# Replacements in an antibody Fv against a Rhizobium DUF6894 protein

The target was a DUF6894 domain-containing protein from Rhizobium.

Target sequence: MTRYFFDIDNGDGFIPDQMGKNLDRNVEITDEIAQIVTDISNDEINGRDDFRVKVSVRDEAGNPIAVSTMTFATEWLKKES

Starting Fv, numbered sequentially along each chain: VH: EVQLVQSGAEVKKPGASVKVSCKASGYTFTSYSIHWVRQAPGQGLEWMGRIEPKDGATNYAQKFQGRVTMTRDTSISTAYMELSRLRSDDTAVYYCARSLMDYWGQGTLVTVSS VL: QSVLTQPPSVSEAPRQRVTISCSGSSSNILVMFVHWYQQLPGKAPKLLIYYDDERAAGVSDRFSGSKSGTSASLAISGLQSEDEADYYCAAIDSSINETVFGGGTKLTVL

Predicted starting complex, target first:
Amino acid sequence: MTRYFFDIDNGDGFIPDQMGKNLDRNVEITDEIAQIVTDISNDEINGRDDFRVKVSVRDEAGNPIAVSTMTFATEWLKKES
Amino acid sequence: EVQLVQSGAEVKKPGASVKVSCKASGYTFTSYSIHWVRQAPGQGLEWMGRIEPKDGATNYAQKFQGRVTMTRDTSISTAYMELSRLRSDDTAVYYCARSLMDYWGQGTLVTVSS
Amino acid sequence: QSVLTQPPSVSEAPRQRVTISCSGSSSNILVMFVHWYQQLPGKAPKLLIYYDDERAAGVSDRFSGSKSGTSASLAISGLQSEDEADYYCAAIDSSINETVFGGGTKLTVL
Repeated sequence: MTRYFFDIDNGDGFIPDQMGKNLDRNVEITDEIAQIVTDISNDEINGRDDFRVKVSVRDEAGNPIAVSTMTFATEWLKKES
Repeated sequence: EVQLVQSGAEVKKPGASVKVSCKASGYTFTSYSIHWVRQAPGQGLEWMGRIEPKDGATNYAQKFQGRVTMTRDTSISTAYMELSRLRSDDTAVYYCARSLMDYWGQGTLVTVSS
Repeated sequence: QSVLTQPPSVSEAPRQRVTISCSGSSSNILVMFVHWYQQLPGKAPKLLIYYDDERAAGVSDRFSGSKSGTSASLAISGLQSEDEADYYCAAIDSSINETVFGGGTKLTVL
């Protein structure tokens, strides 16, 4: 078990992870990132057409482990009829 | 269209306070943060802090902690930045900017002189 | 003494290409979005590039952003006299939880 911290950058603000989570494998890290991105998307979709989020993973010593970027983009199509 | 319109230029003496306003229009005010950035004559940009208009939560740059107060009035879509205990090196143009700093106010010149 | 380091000035001939660098660290550029701003003389700053490489609305495709590791770059192709301005990079620094700007780069088109 290694403790990892999942920090969030939404382009405008930074949310450091104060608690962390004990995980065993890299697939668990990726699964946790996916959960975080899902939760952020639910919160950010209200009234927003476009946003990006970075989730950065660090270990207990502060070493960077991974950075994931999620992009949400909406293109409004004009209808002729 | 998104617009941020700031209050007019101010001349202050050392030790006074200044409060700059920033009126937003053309978007949902409570959905986007407001940043305050200043620029001394001939100098670069300096981030002062940001406010979330929805709940009034703030994050101040350490340099200004204890001297700056950022507030808002959601009923008139207006953000405020107040800087206290002014000194001559606070002479600068003060900008408000929306989230991602994608839209900027026109700037407010604050001159601090004795 | 900016946390993000930019060259103080760059210059290049019209119609040529110029690159403006922005050097940071593992607490900012490596893990955070980089944004770029243009400031024309006497004007407020204007967003050019955000989210590392996305052009803001109305910005010419002559402008592009990129990053690698702890460094970011703004490239301007087809230089025009109207491009003479100061250019700033910005990112959040995670160690202090603040937005930091580069010191700015003055572009001259000769």

All structures and binding outcomes here were computed predictions, not experimental measurements.

## Trial 1: heavy-chain p.Arg50Leu

This replacement was predicted to bind far worse than the starting Fv, which remained the working design. In CDR-H2, Arg50 had hydrogen-bonded to the backbone of target Asp12. A leucine side chain cannot donate that bond, a plausible cause, although the variant could not be placed reliably on the target.

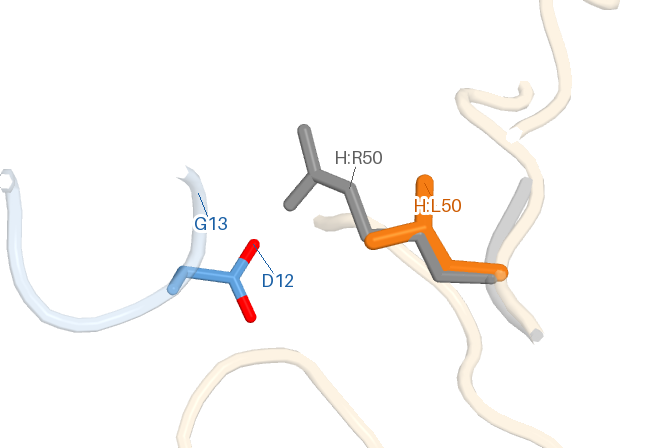
Heavy-chain p.Arg50Leu overlaid on the earlier pose near target Asp12 and Gly13, with the old side chain gray, the new one orange and target residues blue. Each close-up shows one of several predicted models, with close polar atoms joined by dashes; the text follows the consensus of the predictions, so the two can differ.

## Trial 2: heavy-chain p.Ser33Ala/p.Arg50Tyr, light-chain p.Leu30His

These replacements were expected to hurt binding and were dropped. Heavy-chain Ser33 and Arg50 had both hydrogen-bonded to target Asp12, while light-chain Leu30 lay against target Pro64. Alanine lacks serine's hydroxyl, which perhaps mattered, but the new pose was uncertain.

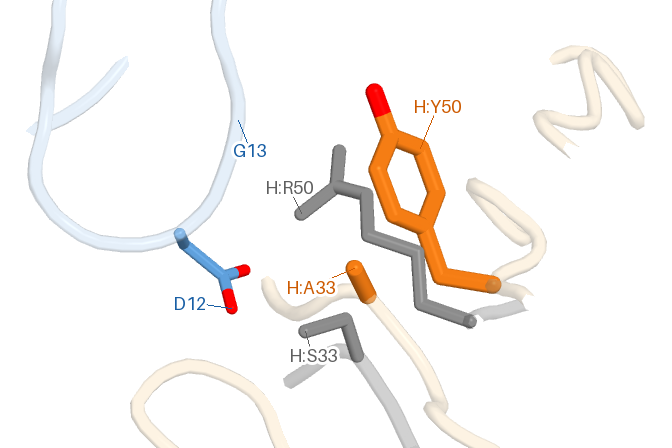
Heavy-chain p.Ser33Ala/p.Arg50Tyr beside target Asp12 and Gly13.

## Trial 3: heavy-chain p.Leu100Lys

Predicted binding was about the same, and leucine stayed. In CDR-H3, lysine gave up leucine's packing against target Gly11 and Asp12 and approached the likewise positive target Arg48. Its backbone still hydrogen-bonded to Asp12, suggesting that the main chain mattered more here.

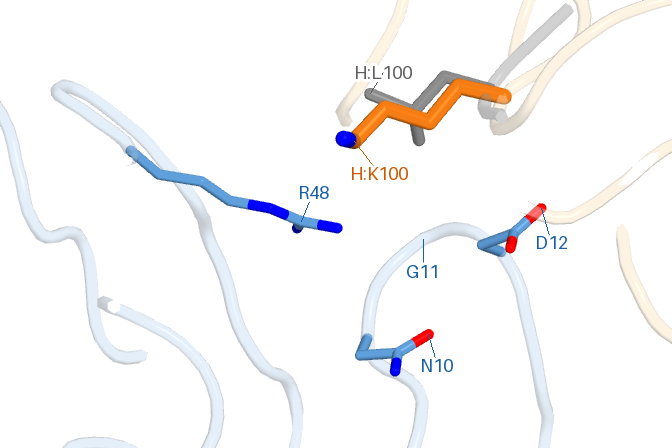
Heavy-chain p.Leu100Lys with target Asn10, Gly11, Asp12 and Arg48.

## Trial 4: heavy-chain p.Tyr32Asp/p.Met101Arg, light-chain p.Asp52Glu

This combination was predicted to bind better and became the working design. Heavy-chain Tyr32 in CDR-H1 had only grazed target Arg48, whereas aspartate formed a salt bridge with it. Heavy-chain Met101 had lacked steady contact; arginine rested against target Gly11, though near Arg48's like charge, and neighboring Leu100 lost its contacts. Light-chain Glu52 preserved the salt bridge to target Lys54. The new charge pair may explain the gain, but no replacement was tested alone.

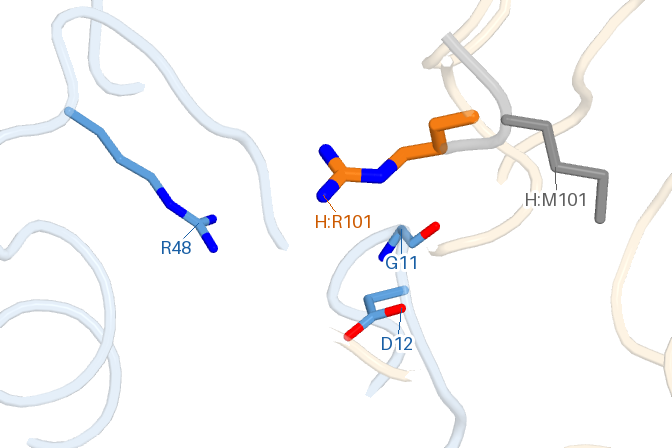
Heavy-chain p.Met101Arg with target Gly11, Asp12 and Arg48.

## Trial 5: heavy-chain p.Arg50Lys/p.Ser99Arg

The pair left predicted binding essentially unchanged and was not kept. Heavy-chain Arg50 by now only brushed the target, as did lysine. In CDR-H3, Arg99 kept serine's packing against target Asp12, lost its hydrogen bond and approached target Arg48. The contacts did not explain why this cost so little.

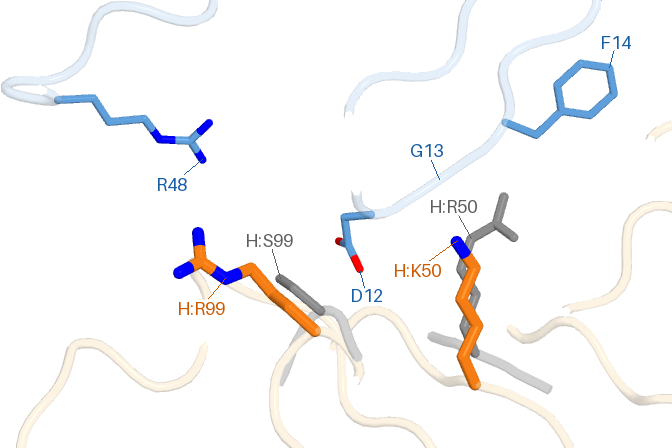
Heavy-chain p.Arg50Lys/p.Ser99Arg near target Asp12, Gly13, Phe14 and Arg48.

## Trial 6: heavy-chain p.Ser33Val, light-chain p.Phe33Pro/p.Glu54Gln

These changes were expected to hurt binding severely and were discarded. Light-chain Phe33 in CDR-L1 had packed against target residues 9–11, 52–54 and Thr69, its backbone hydrogen-bonding to Asp9. Proline lacks both the aromatic ring and a backbone NH. The other replacements removed a hydroxyl bonded to target Asp12 and a charge paired with target Arg52. No dependable pose emerged to distinguish these possible causes.

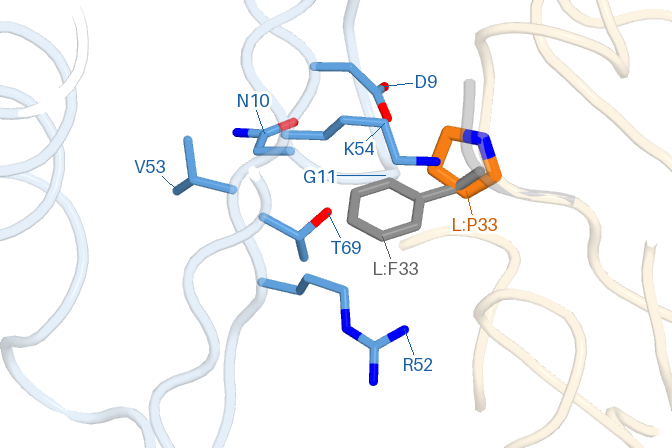
Light-chain p.Phe33Pro among target Asp9, Arg52, Lys54 and Thr69.

## Trial 7: heavy-chain p.Ser33Met, light-chain p.Phe33Trp/p.Glu52Gln

The variant was predicted to bind worse and was set aside. Light-chain Trp33 retained phenylalanine's contacts and added a hydrogen bond to the backbone of target Asp9. However, heavy-chain Met33 lost the hydrogen bond to target Asp12, and neutral light-chain Gln52 lost the salt bridge to target Lys54. Those polar losses may have dominated.

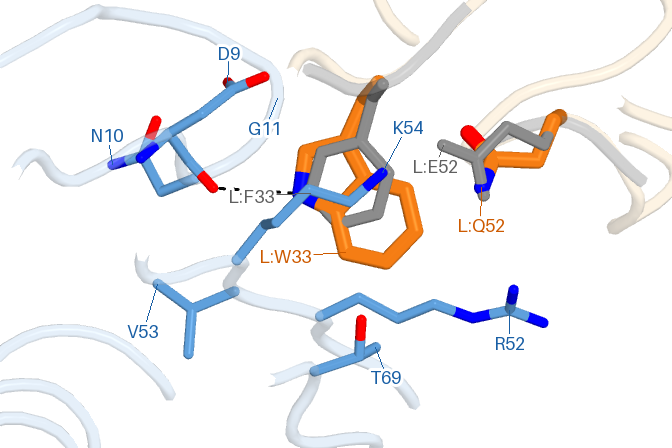
Light-chain p.Phe33Trp/p.Glu52Gln with target Asp9, Arg52 and Lys54.

## Trial 8: heavy-chain p.Arg101Lys, light-chain p.Leu30Asn/p.Tyr51Arg

Much worse binding was predicted, so the working design stood. Light-chain Tyr51 in CDR-L2 had lain against target Gly11, Phe51 and Arg52, hydrogen-bonding to the last. Arginine there might repel Arg52, although the pose was unresolved. The other replacements altered residues that had touched target Gly11 and Pro64.

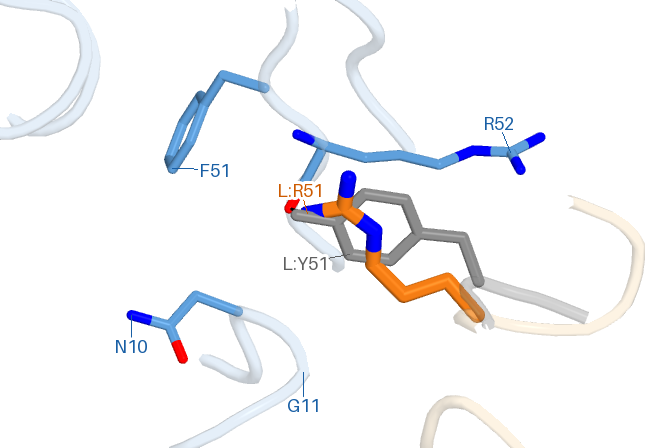
Light-chain p.Tyr51Arg near target Asn10, Gly11, Phe51 and Arg52.

## Trial 9: heavy-chain p.His35Leu/p.Ser99Val, light-chain p.Phe33Ile

This set was expected to hurt greatly and was rejected. Heavy-chain Ser99 had hydrogen-bonded to target Asp12, with His35 just in reach, and both became nonpolar. Branched isoleucine probably also fitted poorly where light-chain Phe33's flat ring had sat, but no trustworthy pose confirmed this.

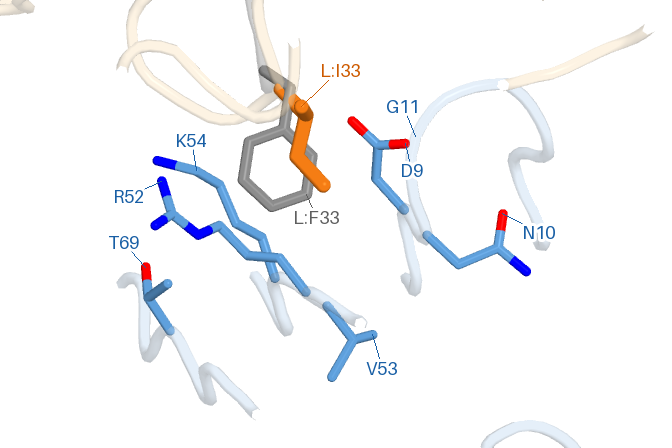
Light-chain p.Phe33Ile with target Asp9, Arg52, Lys54 and Thr69.

## Trial 10: heavy-chain p.Asp32Ile/p.Arg101Lys, light-chain p.Asp53Glu

Binding was predicted to worsen, and nothing was carried forward. Heavy-chain Ile32 forfeited the salt bridge to target Arg48, while Lys101 exchanged packing for a hydrogen bond to the backbone of target Gly11. Light-chain Glu53 still paired with target Arg52, but nearby Tyr51 lost some contacts. The result supported, without proving, the value of heavy-chain Asp32.

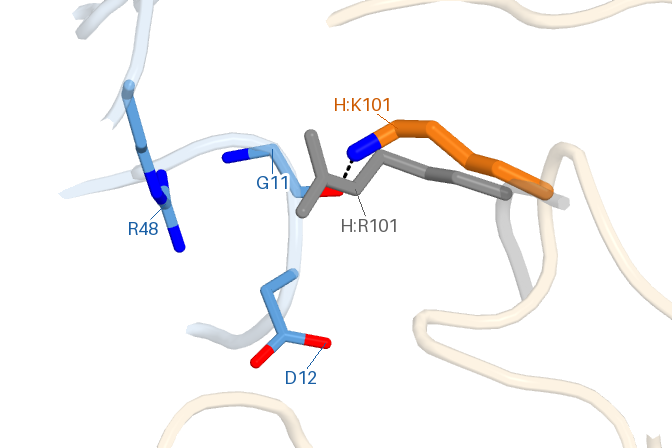
Heavy-chain p.Arg101Lys beside target Gly11, Asp12 and Arg48.

## Trial 11: light-chain p.Val31Trp/p.Met32Phe/p.Phe33Leu

This CDR-L1 variant was predicted to bind far worse and was abandoned. Val31 had contacted target Ser56 and Val67, and Met32 target Asp9 and Phe14. Enlarging both while removing the ring of Phe33 may have spoiled the loop's fit; the resulting arrangement was uncertain.

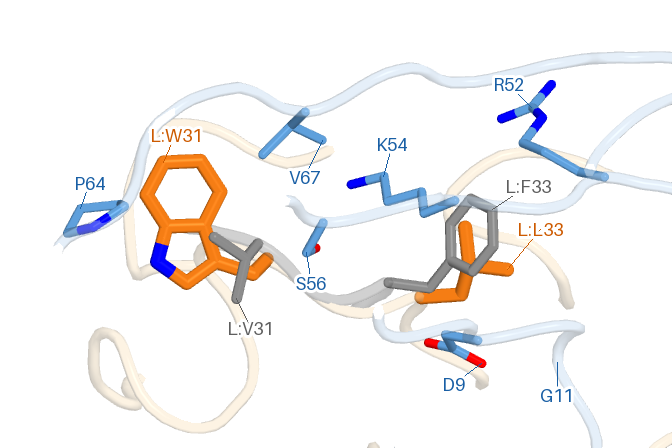
Light-chain p.Val31Trp/p.Phe33Leu near target Asp9, Lys54, Ser56 and Val67.

## Trial 12: heavy-chain p.Arg50Ser, light-chain p.Phe33Val

The pair was expected to hurt badly and was not adopted. Heavy-chain Arg50 had only skimmed target Gly13 and Phe14, whereas light-chain Phe33 had covered a surface probably too broad for valine. Yet no reliable pose emerged, and replacing Arg50 alone had been costly earlier, so either could have been responsible.

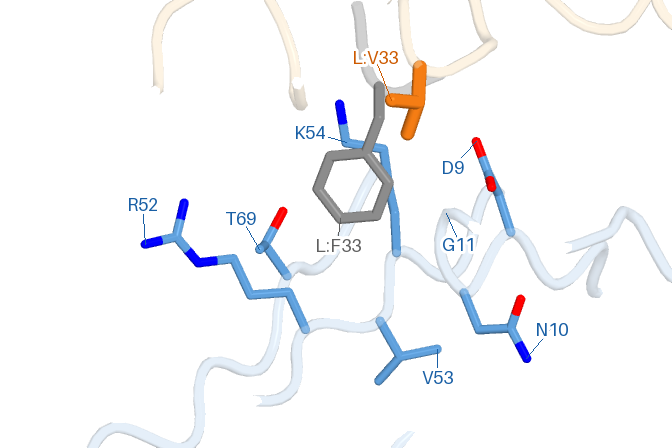
Light-chain p.Phe33Val among target Asp9, Arg52, Lys54 and Thr69.

## Trial 13: heavy-chain p.Ser33Gln, light-chain p.Met32Lys/p.Tyr51Phe

Predicted binding fell sharply, leaving the working design unchanged. The replacements lengthened a hydrogen-bond partner of target Asp12, put charge where methionine had met target Phe14, and removed the hydroxyl from a ring beside target Arg52. Each was a plausible liability, but the new contacts could not be established.

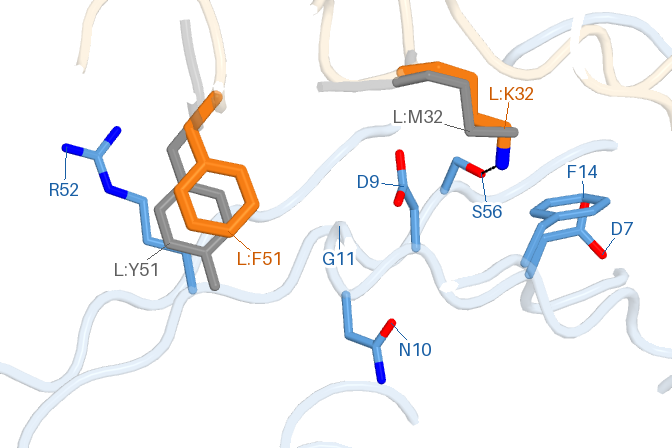
Light-chain p.Met32Lys/p.Tyr51Phe with target Asp9, Gly11, Phe14 and Arg52.

## Trial 14: light-chain p.Glu54Ala/p.Ile92Gly

These replacements were expected to help and entered the working design. In CDR-L2, alanine surrendered a salt bridge to target Arg52 but removed a negative charge near target Asp50, to which light-chain Tyr50 now hydrogen-bonded. In CDR-L3, glycine gave up packing against target Gly13 and Phe14, while heavy-chain Arg50 gained a hydrogen bond to Phe14's backbone. Reduced repulsion, extra room or both may have outweighed the losses.

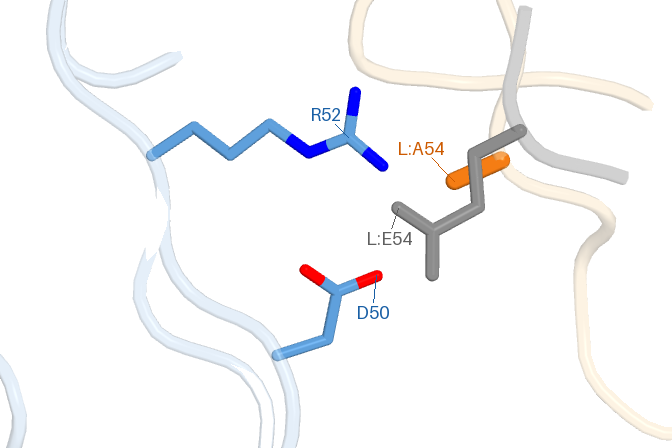
Light-chain p.Glu54Ala beside target Asp50 and Arg52.

## Trial 15: light-chain p.Met32Gly

The variant was predicted to bind better and was carried forward. Methionine's packing against target Asp9 and Phe14 largely vanished, but light-chain Val31 now reached Phe14. Heavy-chain Arg50 regained its hydrogen bond to target Asp12, as heavy-chain His35 and Ser99 lost theirs. Small, flexible glycine perhaps let CDR-L1 settle more comfortably.

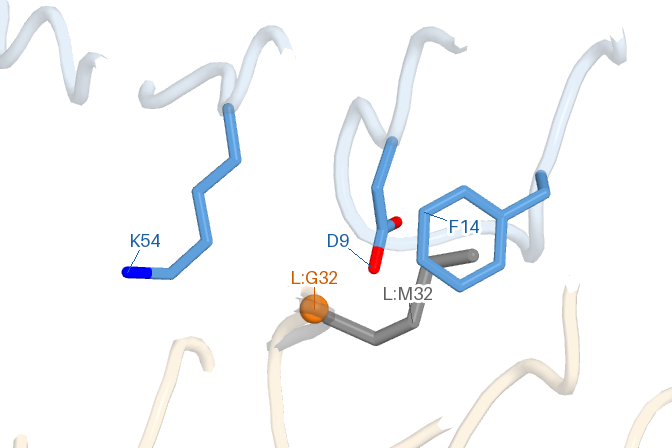
Light-chain p.Met32Gly with target Asp9, Phe14 and Lys54.

## Trial 16: light-chain p.Tyr50Arg/p.Tyr51Phe/p.Asn97Ser

This set was expected to hurt and was dropped. Framework Tyr50's contacts with target Asp50 disappeared, despite arginine's complementary charge. Light-chain Phe51 lost tyrosine's hydrogen bond to the backbone of target Arg52 and its packing against target Phe51, while light-chain Ser97 still touched target Pro16. Losing the tyrosines seemed the likelier cause.

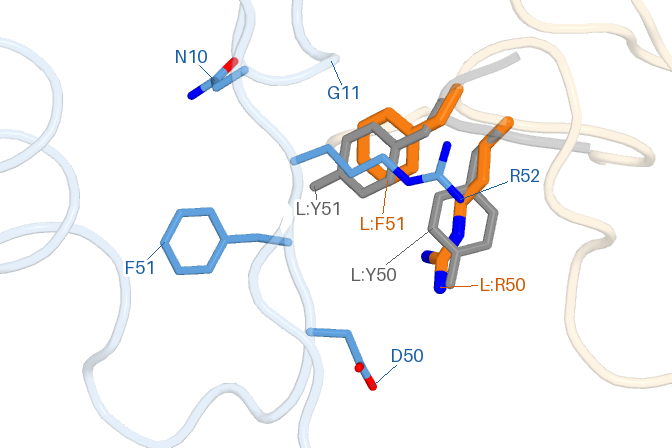
Light-chain p.Tyr50Arg/p.Tyr51Phe near target Asp50, Phe51 and Arg52.

## Trial 17: heavy-chain p.Ser33Asn, light-chain p.Leu30Gly

Worse binding was predicted, and neither replacement was kept. Heavy-chain Asn33 still hydrogen-bonded to target Asp12. Light-chain Gly30 lost only glancing contacts with target Pro64 and Val67, while neighboring Val31 traded packing against target Ser56 for a hydrogen bond. These mixed changes offered no clear explanation.

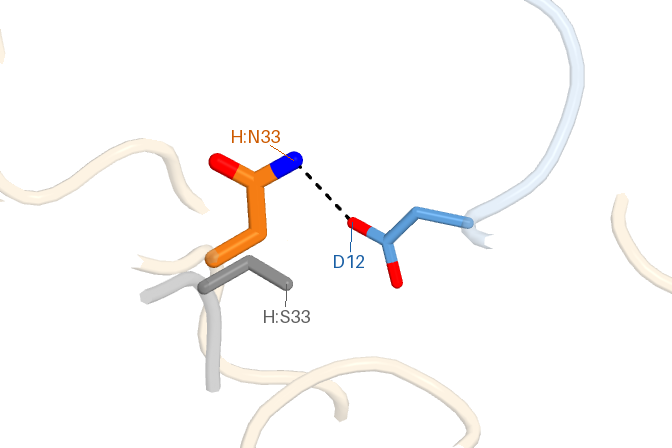
Heavy-chain p.Ser33Asn beside target Asp12.

## Trial 18: heavy-chain p.Ser99Gly/p.Asp102Ser, light-chain p.Ser94Leu

The combination was predicted to bind better and became the working design. In CDR-L3, Leu94 extended serine's contact with target Phe14 to Asp7 as well. The replaced heavy-chain positions made little or no contact before or after, but heavy-chain Arg101 and light-chain Tyr51 gained hydrogen bonds to the backbone of target Asn10. Leucine's larger nonpolar surface, an adjusted CDR-H3 or both may have contributed.

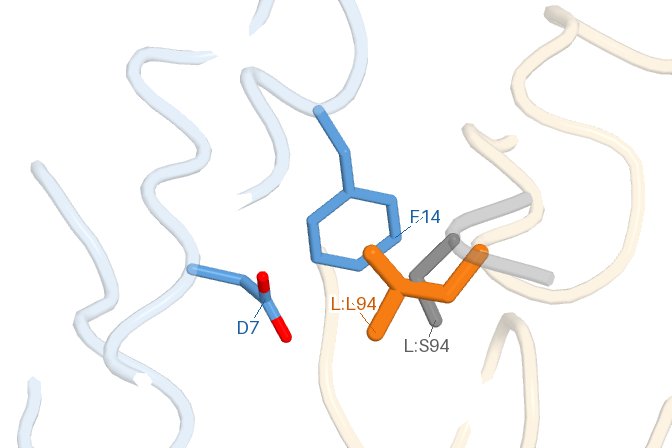
Light-chain p.Ser94Leu with target Asp7 and Phe14.

## The resulting design and the target's preferences

Trial 18 gave the best design, predicted to bind far better than the start, with a confidently modelled interface. It carried heavy-chain p.Tyr32Asp/p.Ser99Gly/p.Met101Arg/p.Asp102Ser and light-chain p.Met32Gly/p.Asp52Glu/p.Glu54Ala/p.Ile92Gly/p.Ser94Leu.

Final Fv: VH: EVQLVQSGAEVKKPGASVKVSCKASGYTFTSDSIHWVRQAPGQGLEWMGRIEPKDGATNYAQKFQGRVTMTRDTSISTAYMELSRLRSDDTAVYYCARGLRSYWGQGTLVTVSS VL: QSVLTQPPSVSEAPRQRVTISCSGSSSNILVGFVHWYQQLPGKAPKLLIYYEDARAAGVSDRFSGSKSGTSASLAISGLQSEDEADYYCAAGDLSINETVFGGGTKLTVL

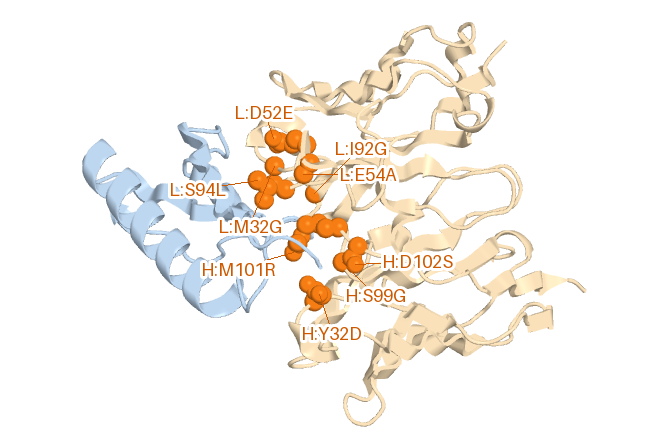
The final complex, with the target pale blue, the binder pale orange and side chains differing from the start as orange spheres.

The predictions favored an aromatic light-chain core: Phe33 across the target's strands, Tyr51 against target Arg52, and Tyr50 bonded to target Asp50. Around target Asp12 they favored heavy-chain hydrogen-bond donors, namely small Ser33 and Arg50, with lysine tolerated at 50 in one combination. Acidic residues at heavy-chain 32 and light-chain 52 and 53 matched target Arg48, Lys54 and Arg52, respectively.

They also favored small residues at light-chain 32, 54 and 92 and leucine at 94, although only Gly32's benefit was isolated. They disfavored nonaromatic residues at light-chain 33, loss of light-chain Tyr51 or heavy-chain Ser33, and uncharged residues at heavy-chain 50, with most of that evidence coming from combined replacements.